# Minibinder mutations at the surface of an Rrf2 family regulator

The binder covered a patch of helices and adjoining loops on an Rrf2 family transcriptional regulator from the Parcubacteria group. This surface mixed nonpolar side chains, including a phenylalanine and a loop tryptophan, with several acidic ones. Structures and outcomes alike were computed, not measured, and reflect a prediction model's view of each interface.

Target sequence: MSYLTKETDYAIQFTLALKESDKDWPLSLKEFAKASGISFLFLQRIAKKLKEAGLIKSRLGADGGYWLARKPEKITLADIIEATEGSFAVVSCAKNKSCPNFSFCGQKDNFFELNREIKKFFGKKNLGQL

Starting binder, a helical protein of 63 residues: DWHVESAVRAVRRKSDEFPYLRRSSDLFAIFVVGTLKRRGIEVTPRRLRLIRRLAREAVRELQ

Predicted complex (target, then binder):
């Protein structure tokens, strides 16, 4: 999955690994960083975003680590993308109305509808399917 | 313990998709336990000790 941002790609890889962990055997972020070659600081940022979105939980300490906050079937790709990218938007107009032509754009309704359909598509894909 | 050995083989195959499994026996073992749980196999303390040992051996062989 290299066609999304690097942050989102790594978040998907991280959450796929978290499918195998639970609160009784949390996945160590330090060990995952070392084994995957992903920067520990970068993974800390990803984990913070995923935790703030309610997708993962953590425990501190030597036996600490991370696990999914919900069953894999309850976590969609759209959830992960929104956690790492902010609002889920195909175009900037749909994200935060920051398009310079927002008021005059004759295509804004079509872009909003396109964005809803793409979000709906990614909302159908969950970690249990992967 | 046939169940554990079968799960270890499955995780070895997964290491083609998840290369970090070749570099961490802890991650490998977590994946073995997850595989057994999805198959409905109880992970007793005896099995866990075996899983950790087989994971270390597998990672050593895969590196």
């Amino acid at each position: 999955m290299s066609y999304l941002t690097k942050e989102t790609d790594y978040a998907i890889q991280f959450t796929l690994a978290l499918k195998e962990s639970d609160k009784d055997w949390p996945l160590s972020l330090k060990e995952f960083a070392k084994a995957s070659g992903i920067s520990f600081l970068f993974l800390q940022r990803i984990a913070k975003k995923l935790k703030e979105a309610g997708l993962i939980k953590s425990r501190l300490g030597a036996d600490g680590g991370y696990w999914l906050a919900r069953k894999p079937e309850k976590i969609t790709l759209a959830d992960i993308i929104e956690a790492t990218e902010g609002s889920f938007a195909v175009v900037s107009c749909a994200k935060n109305k920051s398009c310079p032509n927002f008021s005059f754009c004759g295509q804004k309704d079509n872009f909003f509808e396109l964005n809803r359909e793409i979000k709906k598509f990614f909302g159908k894909k969950n970690l249990g399917q992967l | 313990d046939w169940h554990v050995e079968s799960a270890v083989r499955a995780v070895r195959r997964k290491s083609d998709e998840f290369p970090y499994l070749r570099r961490s026996s802890d991650l490998f073992a977590i994946f073995v336990v997850g595989t057994l749980k999805r198959r409905g196999i109880e992970v007793t303390p005896r099995r866990l000790r075996l899983i950790r040992r087989l994971a270390r051996e597998a990672v050593r062989e895969l590196q």

Each mutant was made from the best design so far, called the template, and compared with it.

## R23A and G34S

The mutant carrying R23A in helix 2 and G34S in helix 3 ranked worse. Ala23 still touched target Ala35 but lacked the arginine's hydrogen bond to that residue's backbone. Ser34 formed a hydrogen bond to target Glu20, which the glycine had only grazed. Meanwhile, binder Lys14 lost its salt bridge to Glu20, and binder Ser24 and Phe31 lost their packing against target Glu31 and Ala17, respectively. Either mutation could have caused the decline.

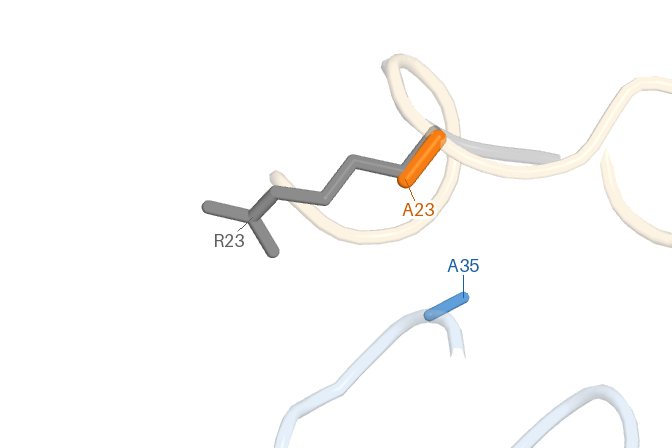
R23A beside target Ala35, with the old side chain in gray, the new one in orange and the target in blue. These views use one predicted model apiece and draw its polar contacts as dashes; a bond that most other predictions lack is treated as absent in the text.

## F18D and R52P

Computed binding went down sharply with F18D in a loop and R52P in helix 4. In the template, Phe18 lay against target Leu16 and Arg52 against target Trp25; the mutant could not be placed reliably. A charge beside leucine and a proline within a helix were both plausible causes.

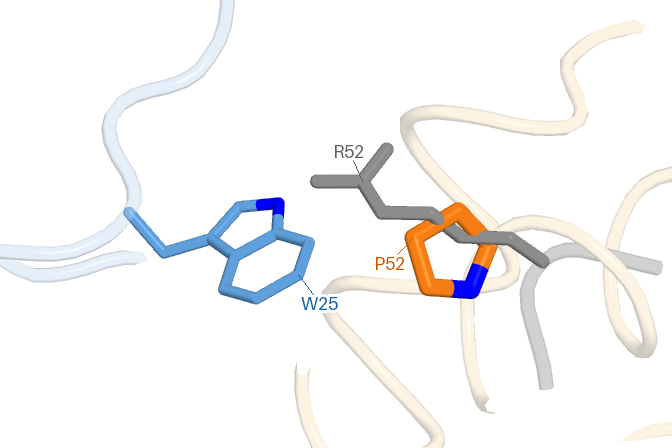
R52P, shown with target Trp25.

## A29I and F31H

Together, the helix 3 mutations A29I and F31H ranked far lower. Ala29 had touched target Trp25, and Phe31 had covered target Ala17 and Glu20. No dependable complex emerged, perhaps because isoleucine crowded the tryptophan or because histidine was too polar to replace phenylalanine.

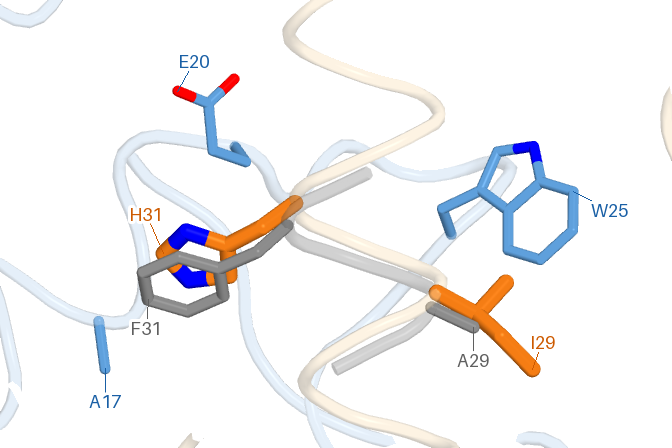
F31H and A29I with target Ala17, Glu20 and Trp25.

## S24R

S24R, in the loop between helices 2 and 3, ranked far worse. The small serine had sat against target Glu31 and formed a hydrogen bond to it. Although arginine can pair with glutamate, this mutant's position on the target was uncertain, suggesting that room mattered more here than complementary charge.

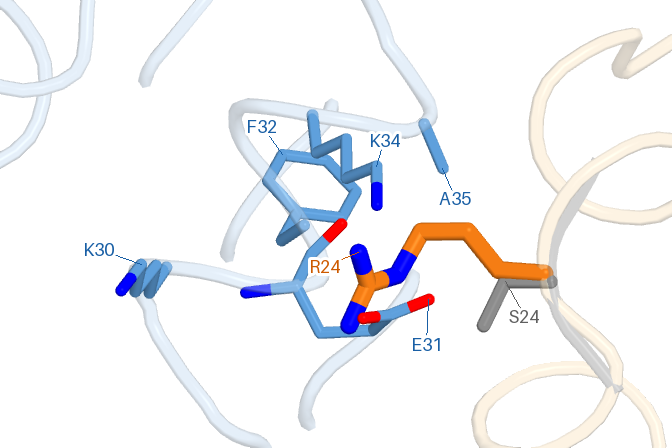
S24R laid onto the template's pose, near target Glu31, Phe32 and Ala35.

## F31V

F31V in helix 3 brought computed binding down steeply. With no reliable pose for the mutant, the likely explanation came from the template: a short, branched valine would struggle to reach across target Ala17 and Glu20 as the phenylalanine ring had. Valine also tends to suit helices less well.

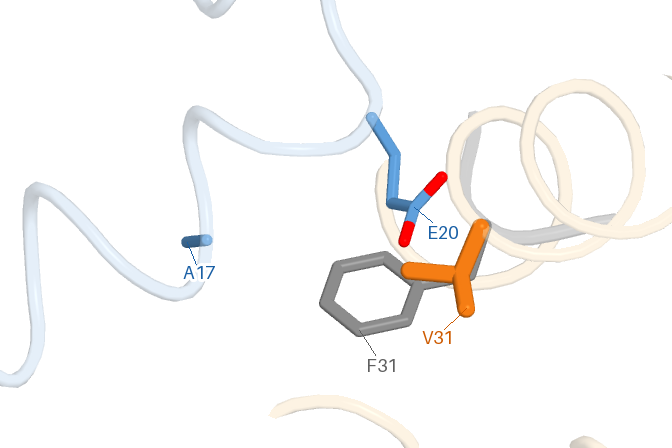
F31V facing target Ala17 and Glu20.

## Y20F

Y20F, which removed a hydroxyl group in helix 2, ranked far lower. Phe20 retained the tyrosine's contacts with target Ala17, Phe32 and Ala35 but no longer reached Ser36. The salt bridge from binder Lys14 to target Glu20 also disappeared. The hydroxyl may have helped seat the ring at the polar edge of this patch, though these modest changes only partly explained so large a drop.

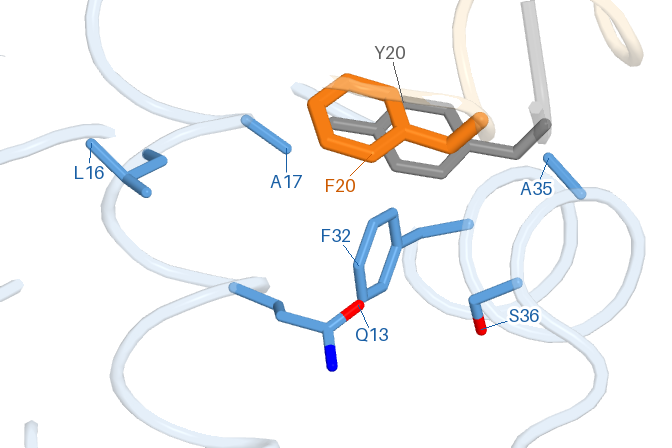
Y20F among target residues including Ala17, Phe32, Ala35 and Ser36.

## L27Y

With L27Y in helix 3, the design ranked much worse. The binder's Leu27 had rested on the target's Leu27 and Phe32, a nonpolar pairing. Tyrosine was probably too large or too polar for that space, but the modelled complex was too uncertain to show which.

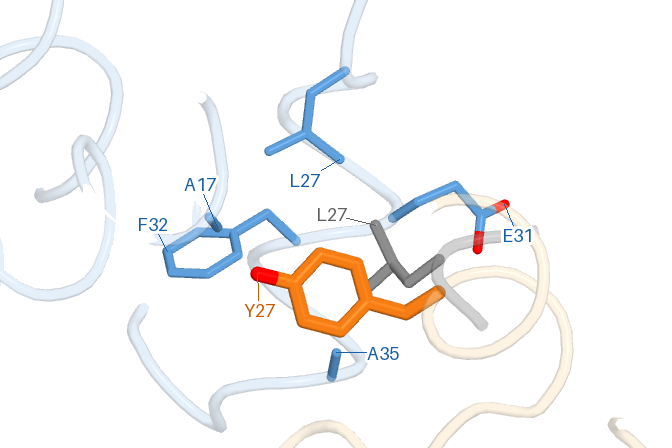
Binder mutation L27Y near target Leu27, Glu31 and Phe32.

## Y20R

Y20R in helix 2 ranked far below the template, and the binder had no well-defined placement. A flexible, charged arginine was presumably a poor substitute for a ring lying on target Ala17, Phe32 and Ala35. Taken with Y20F, this suggested that the site favored both the ring and its hydroxyl.

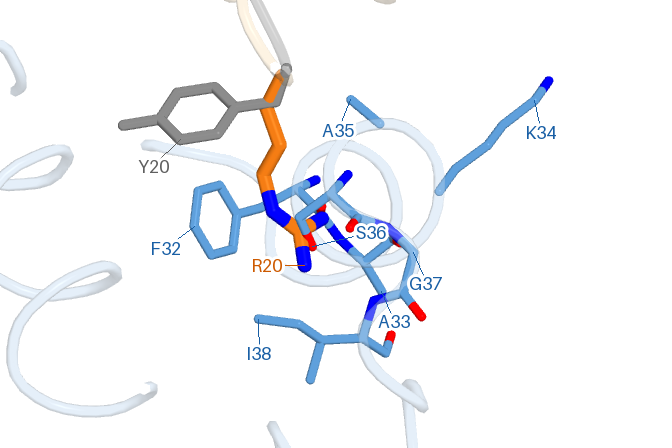
Y20R superimposed on the template's pose, beside target Phe32, Ala35 and Ser36.

## I30F

Computed binding fell a long way with I30F in helix 3. Ile30 had fitted against target Glu20, Ser21 and Trp25, where a helix gives way to a loop. The mutant yielded no trustworthy arrangement, possibly because its larger, rigid ring could not fit there.

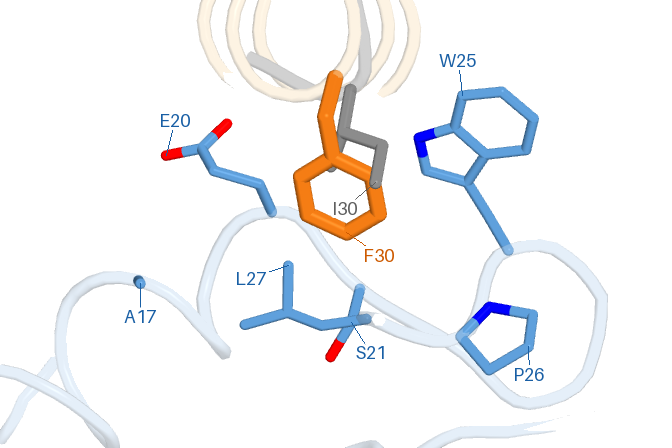
I30F with nearby target residues including Glu20, Ser21 and Trp25.

## K14N and R38K

Combining K14N in helix 1 with R38K in helix 3 gave a mutant that ranked far worse. Both original residues had formed salt bridges with target Glu20. Asparagine removed a charge, while lysine kept one but had less reach and hydrogen-bonding capacity than arginine. Poorer pairing with Glu20 was a reasonable inference, although the pose was unresolved and neither mutation was tested alone.

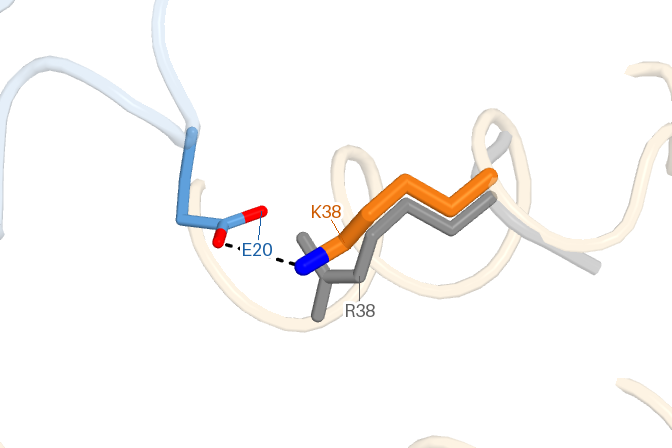
R38K opposite target Glu20.

## S24H and R52W

The loop mutation S24H, paired with R52W in helix 4, ranked much lower. Bulky rings replaced the serine that bonded to target Glu31 and the arginine that lay along target Trp25, and no convincing pose remained. Crowding at position 24 would agree with S24R, but the new tryptophan could also have contributed.

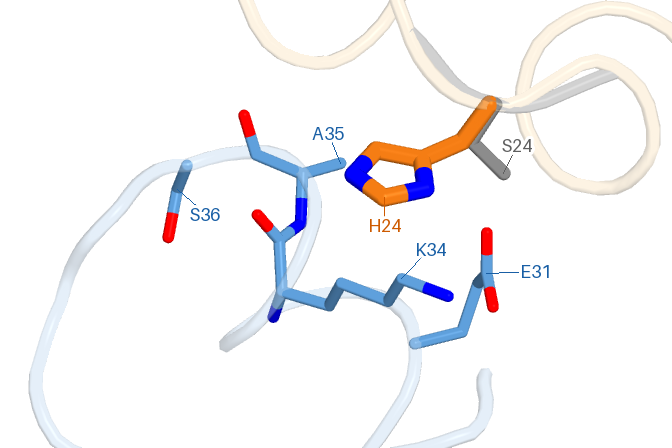
S24H overlaid on the template's pose, with target Glu31, Lys34, Ala35 and Ser36.

## L27I

L27I in helix 3 ranked better and became the template. Ile27 kept the contacts with target Leu27 and Phe32 and also reached Glu31. Binder Ile30 gained contact with target Leu27, although binder Lys14 lost its salt bridge to Glu20. Unlike tyrosine, isoleucine preserved leucine's size and nonpolar character, and its different branching apparently allowed a closer fit.

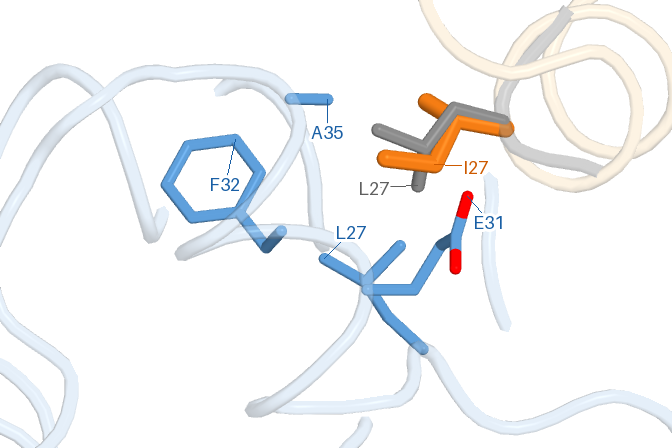
Binder mutation L27I with target Leu27, Glu31, Phe32 and Ala35.

## D26K

Computed binding went up with D26K in helix 3. Asp26 had held a negative charge close to target Glu31, whereas Lys26 lay against that glutamate. The salt bridge between binder Lys14 and target Glu20 also returned. Relief of repulsion was a likely cause, since Lys26 itself showed no salt bridge. D26K was carried forward with L27I.

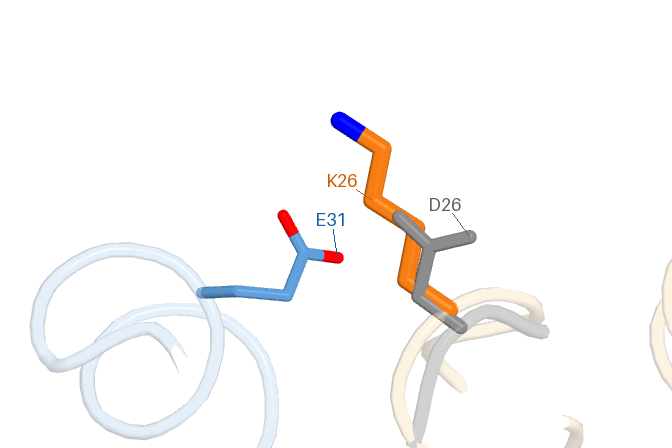
D26K next to target Glu31.

## E17R and L48A

The mutant with E17R in helix 1 and L48A in helix 4 ranked higher, and both mutations entered the template. Binder Glu17 had made no consistent contact, but Arg17 donated a hydrogen bond to the backbone of target Leu130. Ala48 still touched target Trp25, as the leucine had. The new bond and a more positive charge near an acidic surface may have helped, but the mutations' contributions were not separated.

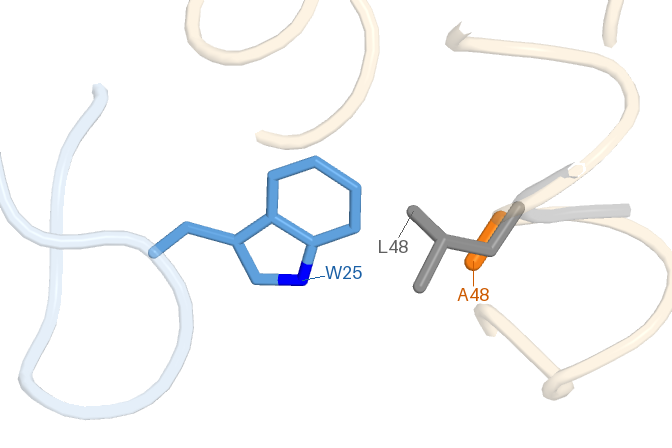
L48A alongside target Trp25.

## R52N

R52N in helix 4 ranked about level with the template and was not kept. Arg52 had lain against target Trp25, which the shorter asparagine scarcely reached. That contact therefore seemed dispensable, perhaps because binder Ile30, Val33 and Ala48 also met the tryptophan.

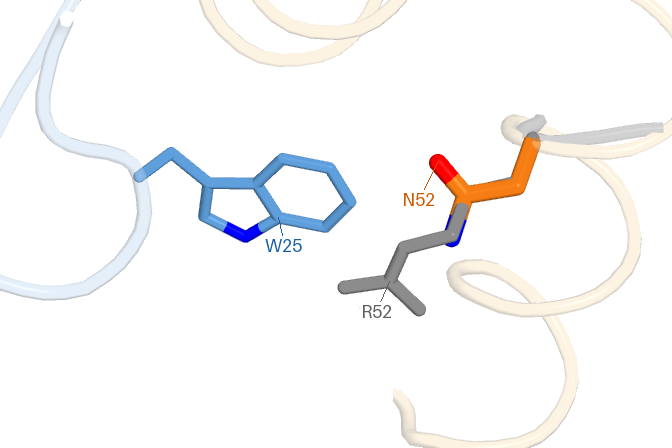
R52N near target Trp25.

## G34S and R52K

G34S in helix 3 with R52K in helix 4 left computed binding essentially unchanged, so the template stood. Lys52 preserved the contact with target Trp25, and Ser34 again formed a hydrogen bond to target Glu20. However, binder Tyr20 lost contact with target Ser36, as did binder Phe31 with target Ala17. The latter loss occurred in both G34S mutants, hinting that the serine's bond came at a cost to neighboring packing.

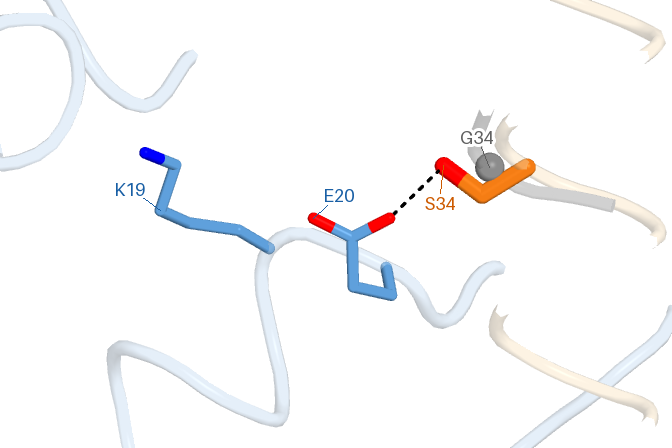
G34S with target Lys19 and Glu20.

## E17R, D26K, L27I and L48A together

The best design carried E17R, D26K, L27I and L48A. It ranked far better than the starting binder, and its interface was predicted with confidence.

Final sequence: DWHVESAVRAVRRKSDRFPYLRRSSKIFAIFVVGTLKRRGIEVTPRRARLIRRLAREAVRELQ

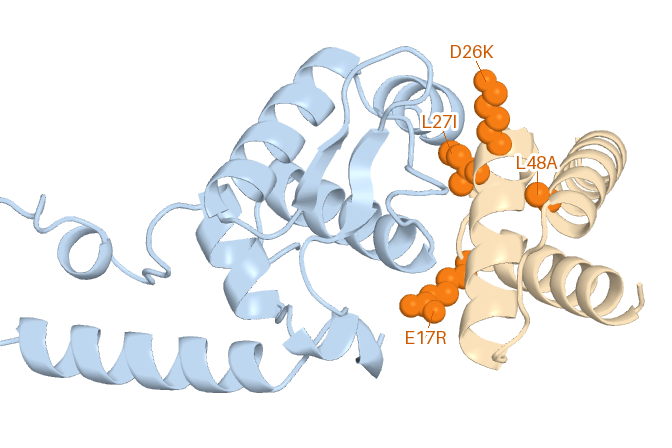
The whole final complex, with the target in pale blue, the binder in pale orange and side chains that differ from the start as orange spheres.

## What the predictions favored

The predictions favored a closely fitted, largely nonpolar center: binder Tyr20 on target Ala17, Phe32, Ala35 and Ser36; Ile27 on target Leu27, Glu31 and Phe32; Ile30 beside target Trp25; and Phe31 across target Ala17 and Glu20. Shape appeared critical, as aromatic rings at 27 or 30, valine at 31, and phenylalanine or arginine at 20 each ranked far lower.

Around this center, the preferred design met the target's acids with basic or small polar residues. Binder Arg38 paired with Glu20 and Lys37 with Asp22, while Lys26 and Ser24 faced Glu31. The Lys14 salt bridge came and went and was not among the final contacts. Binder Arg17 and Arg23 bonded to the target backbone, though neither was varied alone. Helix 4 seemed more forgiving, accepting alanine at 48 and asparagine or lysine at 52. The rankings argued against an acid at 26 and bulk at 24 and, less certainly because the mutations came in pairs, against proline in helix 4 or weakening the basic partners of target Glu20.